Biochemist: Which surface does this antibody Fv cover on its target, a VapC family toxin from a Pseudomonadota type II toxin-antitoxin system?

The target sequence is MRLLLDTHVAIWALVAPERIPGRVRELMKQEVNSTWVSAISIWEISVKHKLGRVSSPPFSGREAIGFFENAGFGLLPVTVEHAAMVDNLPRLHADPFDRLLIAQALSEPMRLVSHDRQVAAYSDTVISL

The starting Fv is VH: QVQLQESGPGLVKPSETLSLTCTVSGFSGRINAYHWVRQAPGKGLEWLGVIYNTGRTFYNTPFTSRLTISVDTSKNQFSLKLSSVTAADTAVYYCARNDFWIIQHWGQGTLVTVSS VL: EIVLTQSPDFQSVTPKEKVTITCRASQSIGSLLHWYQQKPDQSPKLLIKHASTLLSGIPSRFSGSGSGTDFTLTINSLEAEDAATYYCQQVDLWPLTFGQGTKLEIK

Here is the predicted structure of the unmutated complex.
Amino acid sequence: MRLLLDTHVAIWALVAPERIPGRVRELMKQEVNSTWVSAISIWEISVKHKLGRVSSPPFSGREAIGFFENAGFGLLPVTVEHAAMVDNLPRLHADPFDRLLIAQALSEPMRLVSHDRQVAAYSDTVISL
Amino acid sequence: QVQLQESGPGLVKPSETLSLTCTVSGFSGRINAYHWVRQAPGKGLEWLGVIYNTGRTFYNTPFTSRLTISVDTSKNQFSLKLSSVTAADTAVYYCARNDFWIIQHWGQGTLVTVSS
Amino acid sequence: EIVLTQSPDFQSVTPKEKVTITCRASQSIGSLLHWYQQKPDQSPKLLIKHASTLLSGIPSRFSGSGSGTDFTLTINSLEAEDAATYYCQQVDLWPLTFGQGTKLEIK
């Protein structure tokens, strides 16, 4: 199956992999599975990196592309169909980056791996941490 | 357990370069941040800067022209060089590491005296 | 850069009393403030992260509160071992900054 990481989980894979539960890390290691990071997450990293906050990602979106590729993750583009799928989402969660990721996961389909329990309310296909 | 150890000369002459190394035990393979903090005798804590093991740095504003922090991942070390030192640079120098986004692991500190 | 101003600079206190130390930020930092304890000739020790979260192993007599610009460290029943210098640190923006410190002495 294709696993789509939310932005927080993708960053944790690079800087704090122990924060990802062992059951989820095991899914990511299985040969039958592939792990993916969205262009939406690259965009979110770029936006947050430029804020210059201490908690901001310590790398740019450009640098993150290289790190994710070196980790063996696939990079998922955003399509017009992904963007339009947001129209079908109920108003359960306010974060626009997360809403686009959910739309993308439903459209492909992929299983979204998320740290946020509110995201799990969108679909039983979401893998919660 | 993460352990950090500062090393370098305890005495540096004015106008010369202060050079310190921090050795970090038992770590590799993830993106981490490493800090230098100093404390002049009887004074408060002063953050100098940070380096990530990727080489990215942020320096405190007064030090941007004199301070270089570098990392050697093959030796599990990061280093501080402070040029053109004066007596005002006499301090205990601490190296430290983030646990996640929080500075939680500190070295024991090393006193560096700037004196003729 | 964000300036942190602690109050008081120094306080002499009797064991078992309640001690309050304040930290004021020059701009809002949300809850992105940490408290450290430093005893003589020792490295700083993190007590409280994110304004109010007590680290594991820290006695429950320590607590933190506040958000935005005004923060407080409280020691509800001071013990002799709590004689130390206390620093706040903001972790919202680079460069990281510390308050000037508050020294507590017994008696």

Structural biologist: It covers a helical patch near the N terminus, plus a loop and its flanking helices. Every binding verdict is a prediction from a modelled interface, so structures and outcomes alike are computed, not measured. HC and LC mark the antibody's heavy and light chains, each numbered sequentially; unmarked residues are the target's. The template is the best design so far.

Biochemist: Is the variant with HC Ile31→Thr, HC Tyr52→His and LC Val91→Thr predicted to bind worse?

Structural biologist: HC Ile31 contacts Val15, Phe59 and Phe67 and shares a backbone hydrogen bond with Leu14. HC Tyr52 rests on Pro58, and LC Val91 grazes Val54. Yes, predicted binding is worse. No reliable pose emerges, though added polarity may suit these nonpolar partners poorly.

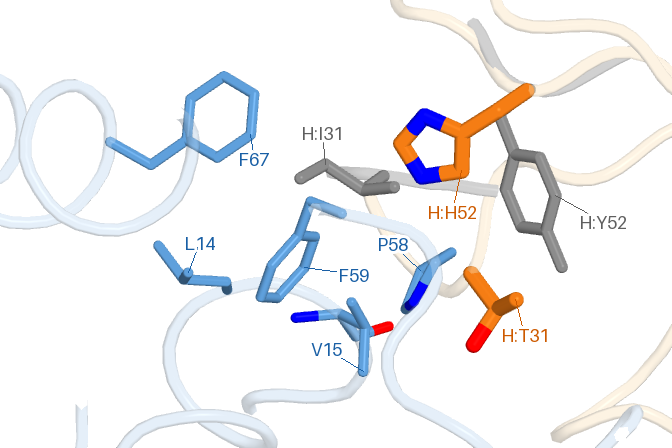
HC Ile31→Thr and HC Tyr52→His overlaid on the earlier pose, with old side chains gray, new ones orange, and target Leu14, Val15, Pro58, Phe59 and Phe67 blue. Only one of the repeated predictions is pictured each time, with dashes for its possible hydrogen bonds; the text follows the consensus of the predictions, so the two can differ.

Biochemist: I only have budget for predicted improvements. Does HC Phe100→Tyr qualify?

Structural biologist: The phenylalanine lies against Ala16 and Arg19. It qualifies; predicted binding rises, making this the template. Tyrosine keeps both contacts, and HC Asp99 no longer sits close to Glu18, possibly easing repulsion.

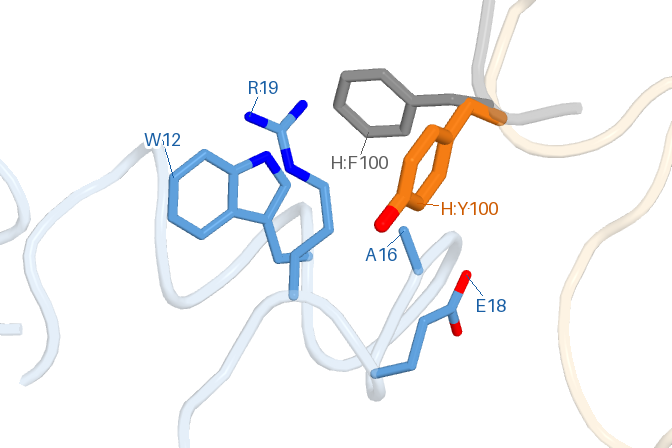
HC Phe100→Tyr beside target Trp12, Ala16, Glu18 and Arg19.

Biochemist: Is LC Asp92→Gly with LC Leu93→Trp expected to make a stronger binder or a weaker one?

Structural biologist: Both original residues meet Arg53, the aspartate through a salt bridge; its backbone also hydrogen-bonds to Val54's. A far weaker one, by prediction. The pose is uncertain, but losing the charge pair could contribute.

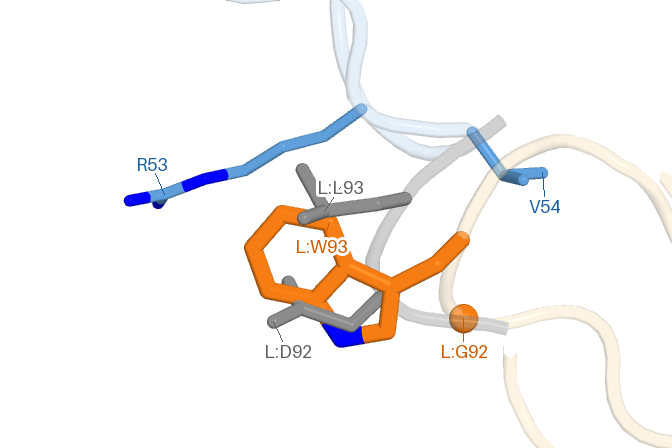
LC Asp92→Gly and LC Leu93→Trp near target Arg53 and Val54.

Biochemist: Do HC Tyr52→Phe, HC Trp101→Leu and LC Leu32→Tyr together worsen predicted binding?

Structural biologist: HC Tyr52 touches Pro58, HC Trp101 touches Ile11, Val15 and Ser55, and LC Leu32 has no consistent partner. No, computed binding improves, and all three enter the template. HC Phe52 keeps Pro58, HC Leu101 meets Val54 and Ser55, LC Tyr32 reaches Ser55, and HC Tyr100 adds Val15. Packing may be better, but no single substitution can take credit.

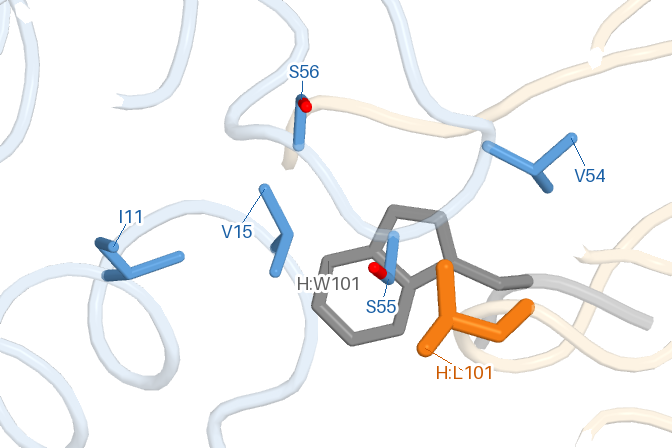
HC Trp101→Leu among target Ile11, Val15, Val54, Ser55 and Ser56.

Biochemist: Does HC Phe52→Ala earn a place in my budget?

Structural biologist: That ring sits on Pro58. The variant misses out; predicted binding falls sharply, with no dependable pose. Alanine is probably too small to cover the proline.

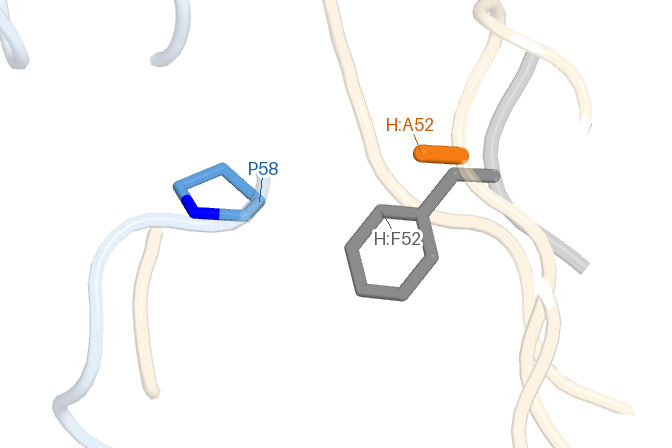
HC Phe52→Ala beside target Pro58.

Biochemist: Which describes the modelled binding of HC Ile31→Val, stronger or weaker?

Structural biologist: Isoleucine engages Val15, Phe59, Phe67 and the Leu14 backbone. Much weaker, the prediction says. Valine holds no stable contact, and the salt bridges from HC Arg30 to Glu18 and HC Arg56 to Glu63 disappear. Isoleucine's extra carbon may help seat the surrounding interface.

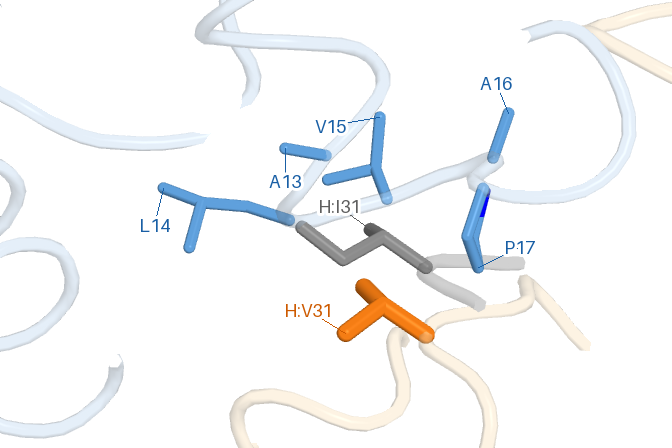
HC Ile31→Val near target Leu14, Val15 and Pro17, with the old binder overlaid on the new pose.

Biochemist: Is HC Arg56→Lys with HC Tyr100→Gly expected to bind worse?

Structural biologist: The arginine touches His49, hydrogen-bonds to Pro58's backbone and pairs with Glu63; the tyrosine covers Trp12, Val15, Ala16 and Arg19. Yes, far worse in the model. Lysine keeps only the salt bridge, glycine just brushes Glu18, and LC Tyr32 leaves Ser55. Either substitution could be responsible.

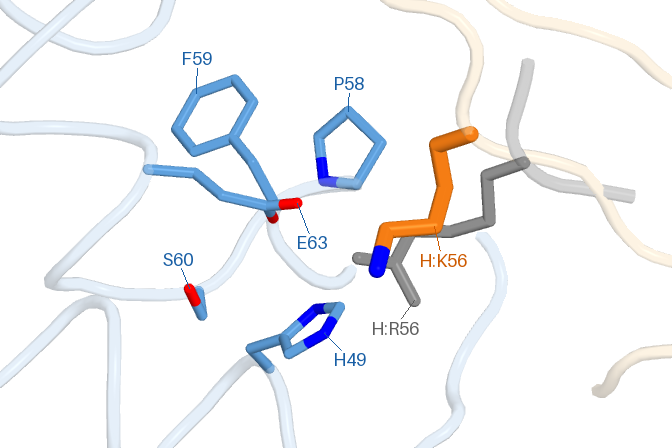
HC Arg56→Lys near target His49, Pro58 and Glu63.

Biochemist: Does HC Phe52→Trp with HC Tyr100→Arg qualify as an improvement?

Structural biologist: The phenylalanine contacts Pro58, and the tyrosine that same helical patch. The pair qualifies; expected binding rises, and this becomes the template. Tryptophan stays on Pro58, while arginine lies against Glu18 with a backbone hydrogen bond. HC Leu101 trades Val54 and Ser55 for Val15 and Ala16, and LC Tyr32 loses Ser55. The broader ring may help, though this pair alone cannot show that.

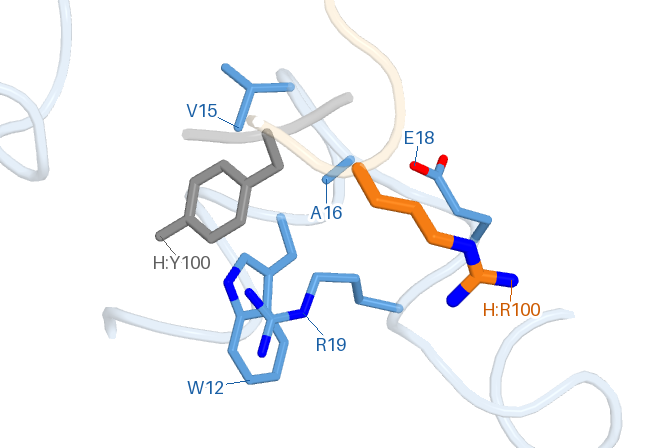
HC Tyr100→Arg beside target Trp12, Val15, Ala16, Glu18 and Arg19.

Biochemist: Is HC Arg56→Lys alone predicted to be stronger or weaker?

Structural biologist: Arginine here holds Pro58's backbone and Glu63. Predicted binding is far weaker. Lysine retains the salt bridge but loses the hydrogen bond, suggesting that charge cannot replace arginine's branched, multi-donor tip.

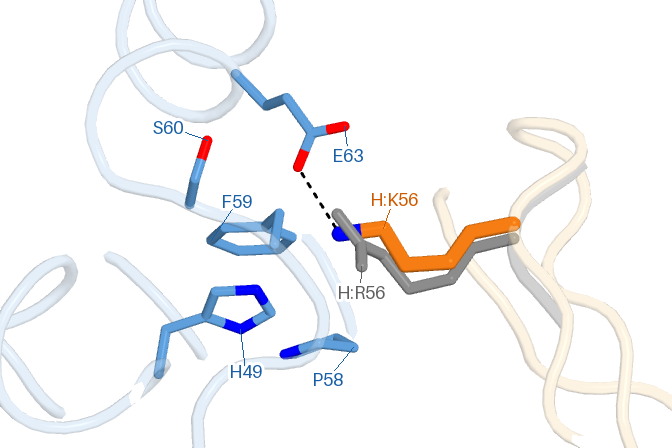
HC Arg56→Lys facing target His49, Pro58 and Glu63.

Biochemist: Is the HC Arg100→Tyr variant expected to bind worse?

Structural biologist: The arginine's partner is Glu18. No, the variant is predicted to bind better, and becomes the template. Tyrosine hydrogen-bonds to Trp12 and covers it, Val15, Ala16 and Arg19, probably a fuller fit. HC Leu101 returns to Ser55, leaving Val15 and Ala16. Only HC Trp52 now distinguishes this from the earlier HC Phe52 template, so tryptophan earns credit too.

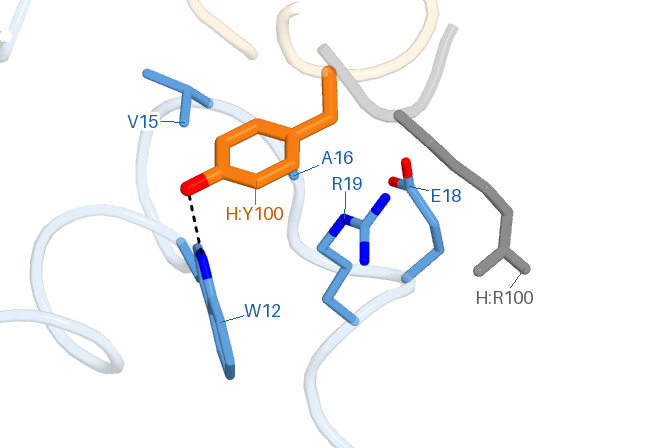
HC Arg100→Tyr among target Trp12, Val15, Ala16, Glu18 and Arg19.

Biochemist: Is HC Tyr100→His worth my budget?

Structural biologist: Tyrosine supplies that packing and the Trp12 hydrogen bond. The variant isn't worth it; computed binding drops. Histidine touches and hydrogen-bonds to Glu18 instead, apparently too little compensation.

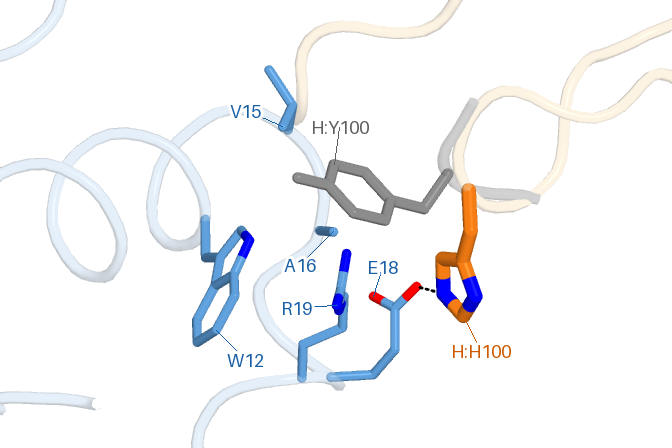
HC Tyr100→His near target Trp12, Val15, Ala16, Glu18 and Arg19.

Biochemist: Is computed binding stronger or weaker with HC Arg56→Tyr?

Structural biologist: Arginine links Glu63 and the Pro58 backbone. Much weaker, as modelled. Tyrosine contacts His49 and Pro58 and hydrogen-bonds to His49, while HC Leu101 gains Val54. These seemingly cannot replace arginine's paired polar interactions.

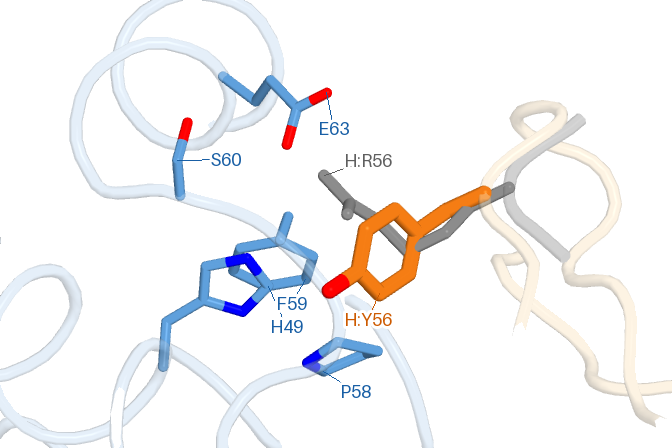
HC Arg56→Tyr beside target His49, Pro58 and Glu63.

Biochemist: Is HC Tyr100→Asp predicted to bind worse?

Structural biologist: The ring spans Trp12, Val15, Ala16 and Arg19. No, predicted binding is about equal, so the template stays. Aspartate rests against Arg19, forms a salt bridge with it, and makes backbone hydrogen bonds with Glu18 and Arg19. That may offset both the lost ring and Glu18's nearby negative charge.

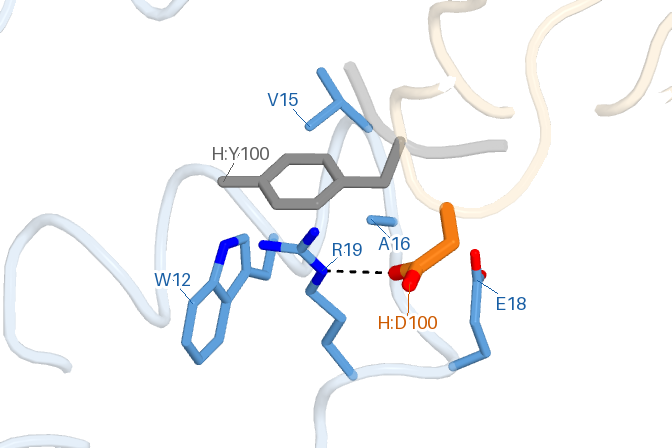
HC Tyr100→Asp facing target Trp12, Val15, Ala16, Glu18 and Arg19.

Biochemist: Does HC Arg56→Met with LC Leu93→Trp make the budget?

Structural biologist: The arginine bonds to Pro58 and Glu63; the leucine leans on Arg53. The pair doesn't qualify; expected binding falls steeply. Methionine touches His49 and Pro58, and the new tryptophan Gly52 and Arg53. LC Trp94 gains packing and a backbone hydrogen bond with Gly52, while Val54 exchanges LC Leu96 for HC Leu101. Losing arginine is a plausible cause, though not isolated here.

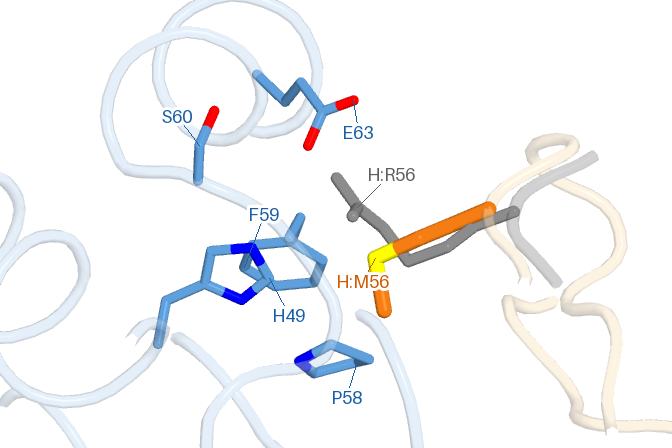
HC Arg56→Met near target His49, Pro58 and Glu63.

Biochemist: Is LC Leu93→Asp with LC Leu96→Tyr expected to be stronger or weaker?

Structural biologist: These leucines contact Arg53 and Val54, respectively. Far weaker, by prediction. Aspartate only skims Gly52, Arg53 and Val54, while tyrosine keeps Val54. Packing appears between HC Ile31 and Leu14, HC Arg56 and His49, and HC Leu101 and Val54. However, the hydrogen bonds from HC Tyr100 to Trp12 and LC Asp92 to Val54 vanish, suggesting an unfavorable shift in fit.

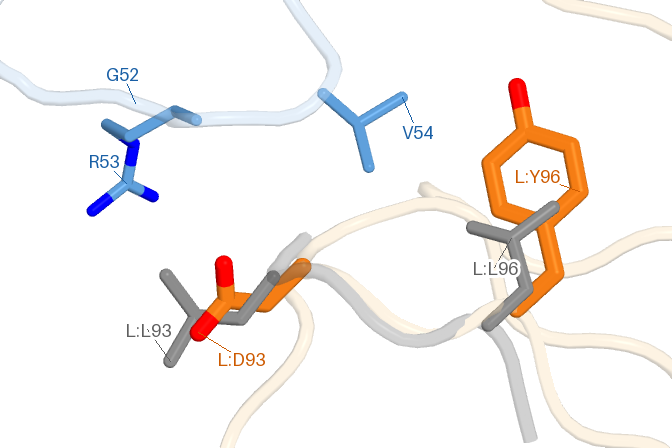
LC Leu93→Asp and LC Leu96→Tyr beside target Gly52, Arg53 and Val54.

Biochemist: Which design comes out best overall?

Structural biologist: The template carrying HC Tyr52→Trp, HC Phe100→Tyr, HC Trp101→Leu and LC Leu32→Tyr. Its interface is confidently modelled, and its predicted binding far exceeds the starting design's.

Its sequence is VH: QVQLQESGPGLVKPSETLSLTCTVSGFSGRINAYHWVRQAPGKGLEWLGVIWNTGRTFYNTPFTSRLTISVDTSKNQFSLKLSSVTAADTAVYYCARNDYLIIQHWGQGTLVTVSS VL: EIVLTQSPDFQSVTPKEKVTITCRASQSIGSYLHWYQQKPDQSPKLLIKHASTLLSGIPSRFSGSGSGTDFTLTINSLEAEDAATYYCQQVDLWPLTFGQGTKLEIK

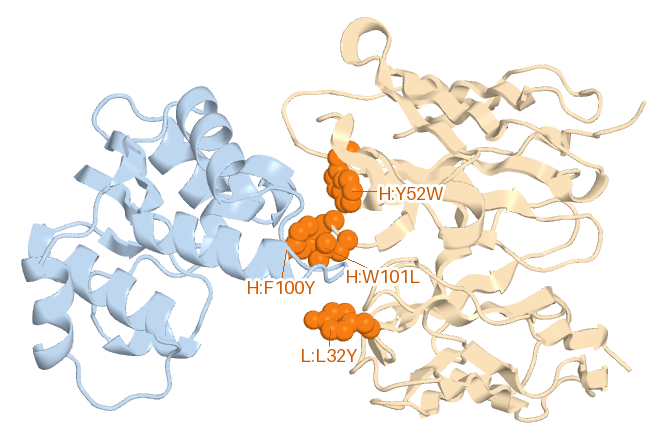
The whole final complex, with the target pale blue, the binder pale orange and side chains that differ from the start as orange spheres.

Biochemist: So what does this target want from a binder?

Structural biologist: The predictions favor HC Ile31 against Val15, Phe59 and Phe67, a large aromatic at HC 52 over Pro58, and HC Arg56 engaging both Glu63 and Pro58's backbone. At HC 100, tyrosine suits the helical patch, although aspartate does about as well with different contacts. Along Arg53 and Val54, they favor keeping acidic LC Asp92 and nonpolar LC Leu93 and LC Leu96, on evidence from combined substitutions only. They argue against shortening HC Ile31, stripping the ring from HC 52, putting histidine or arginine at HC 100, and replacing HC Arg56, even with lysine.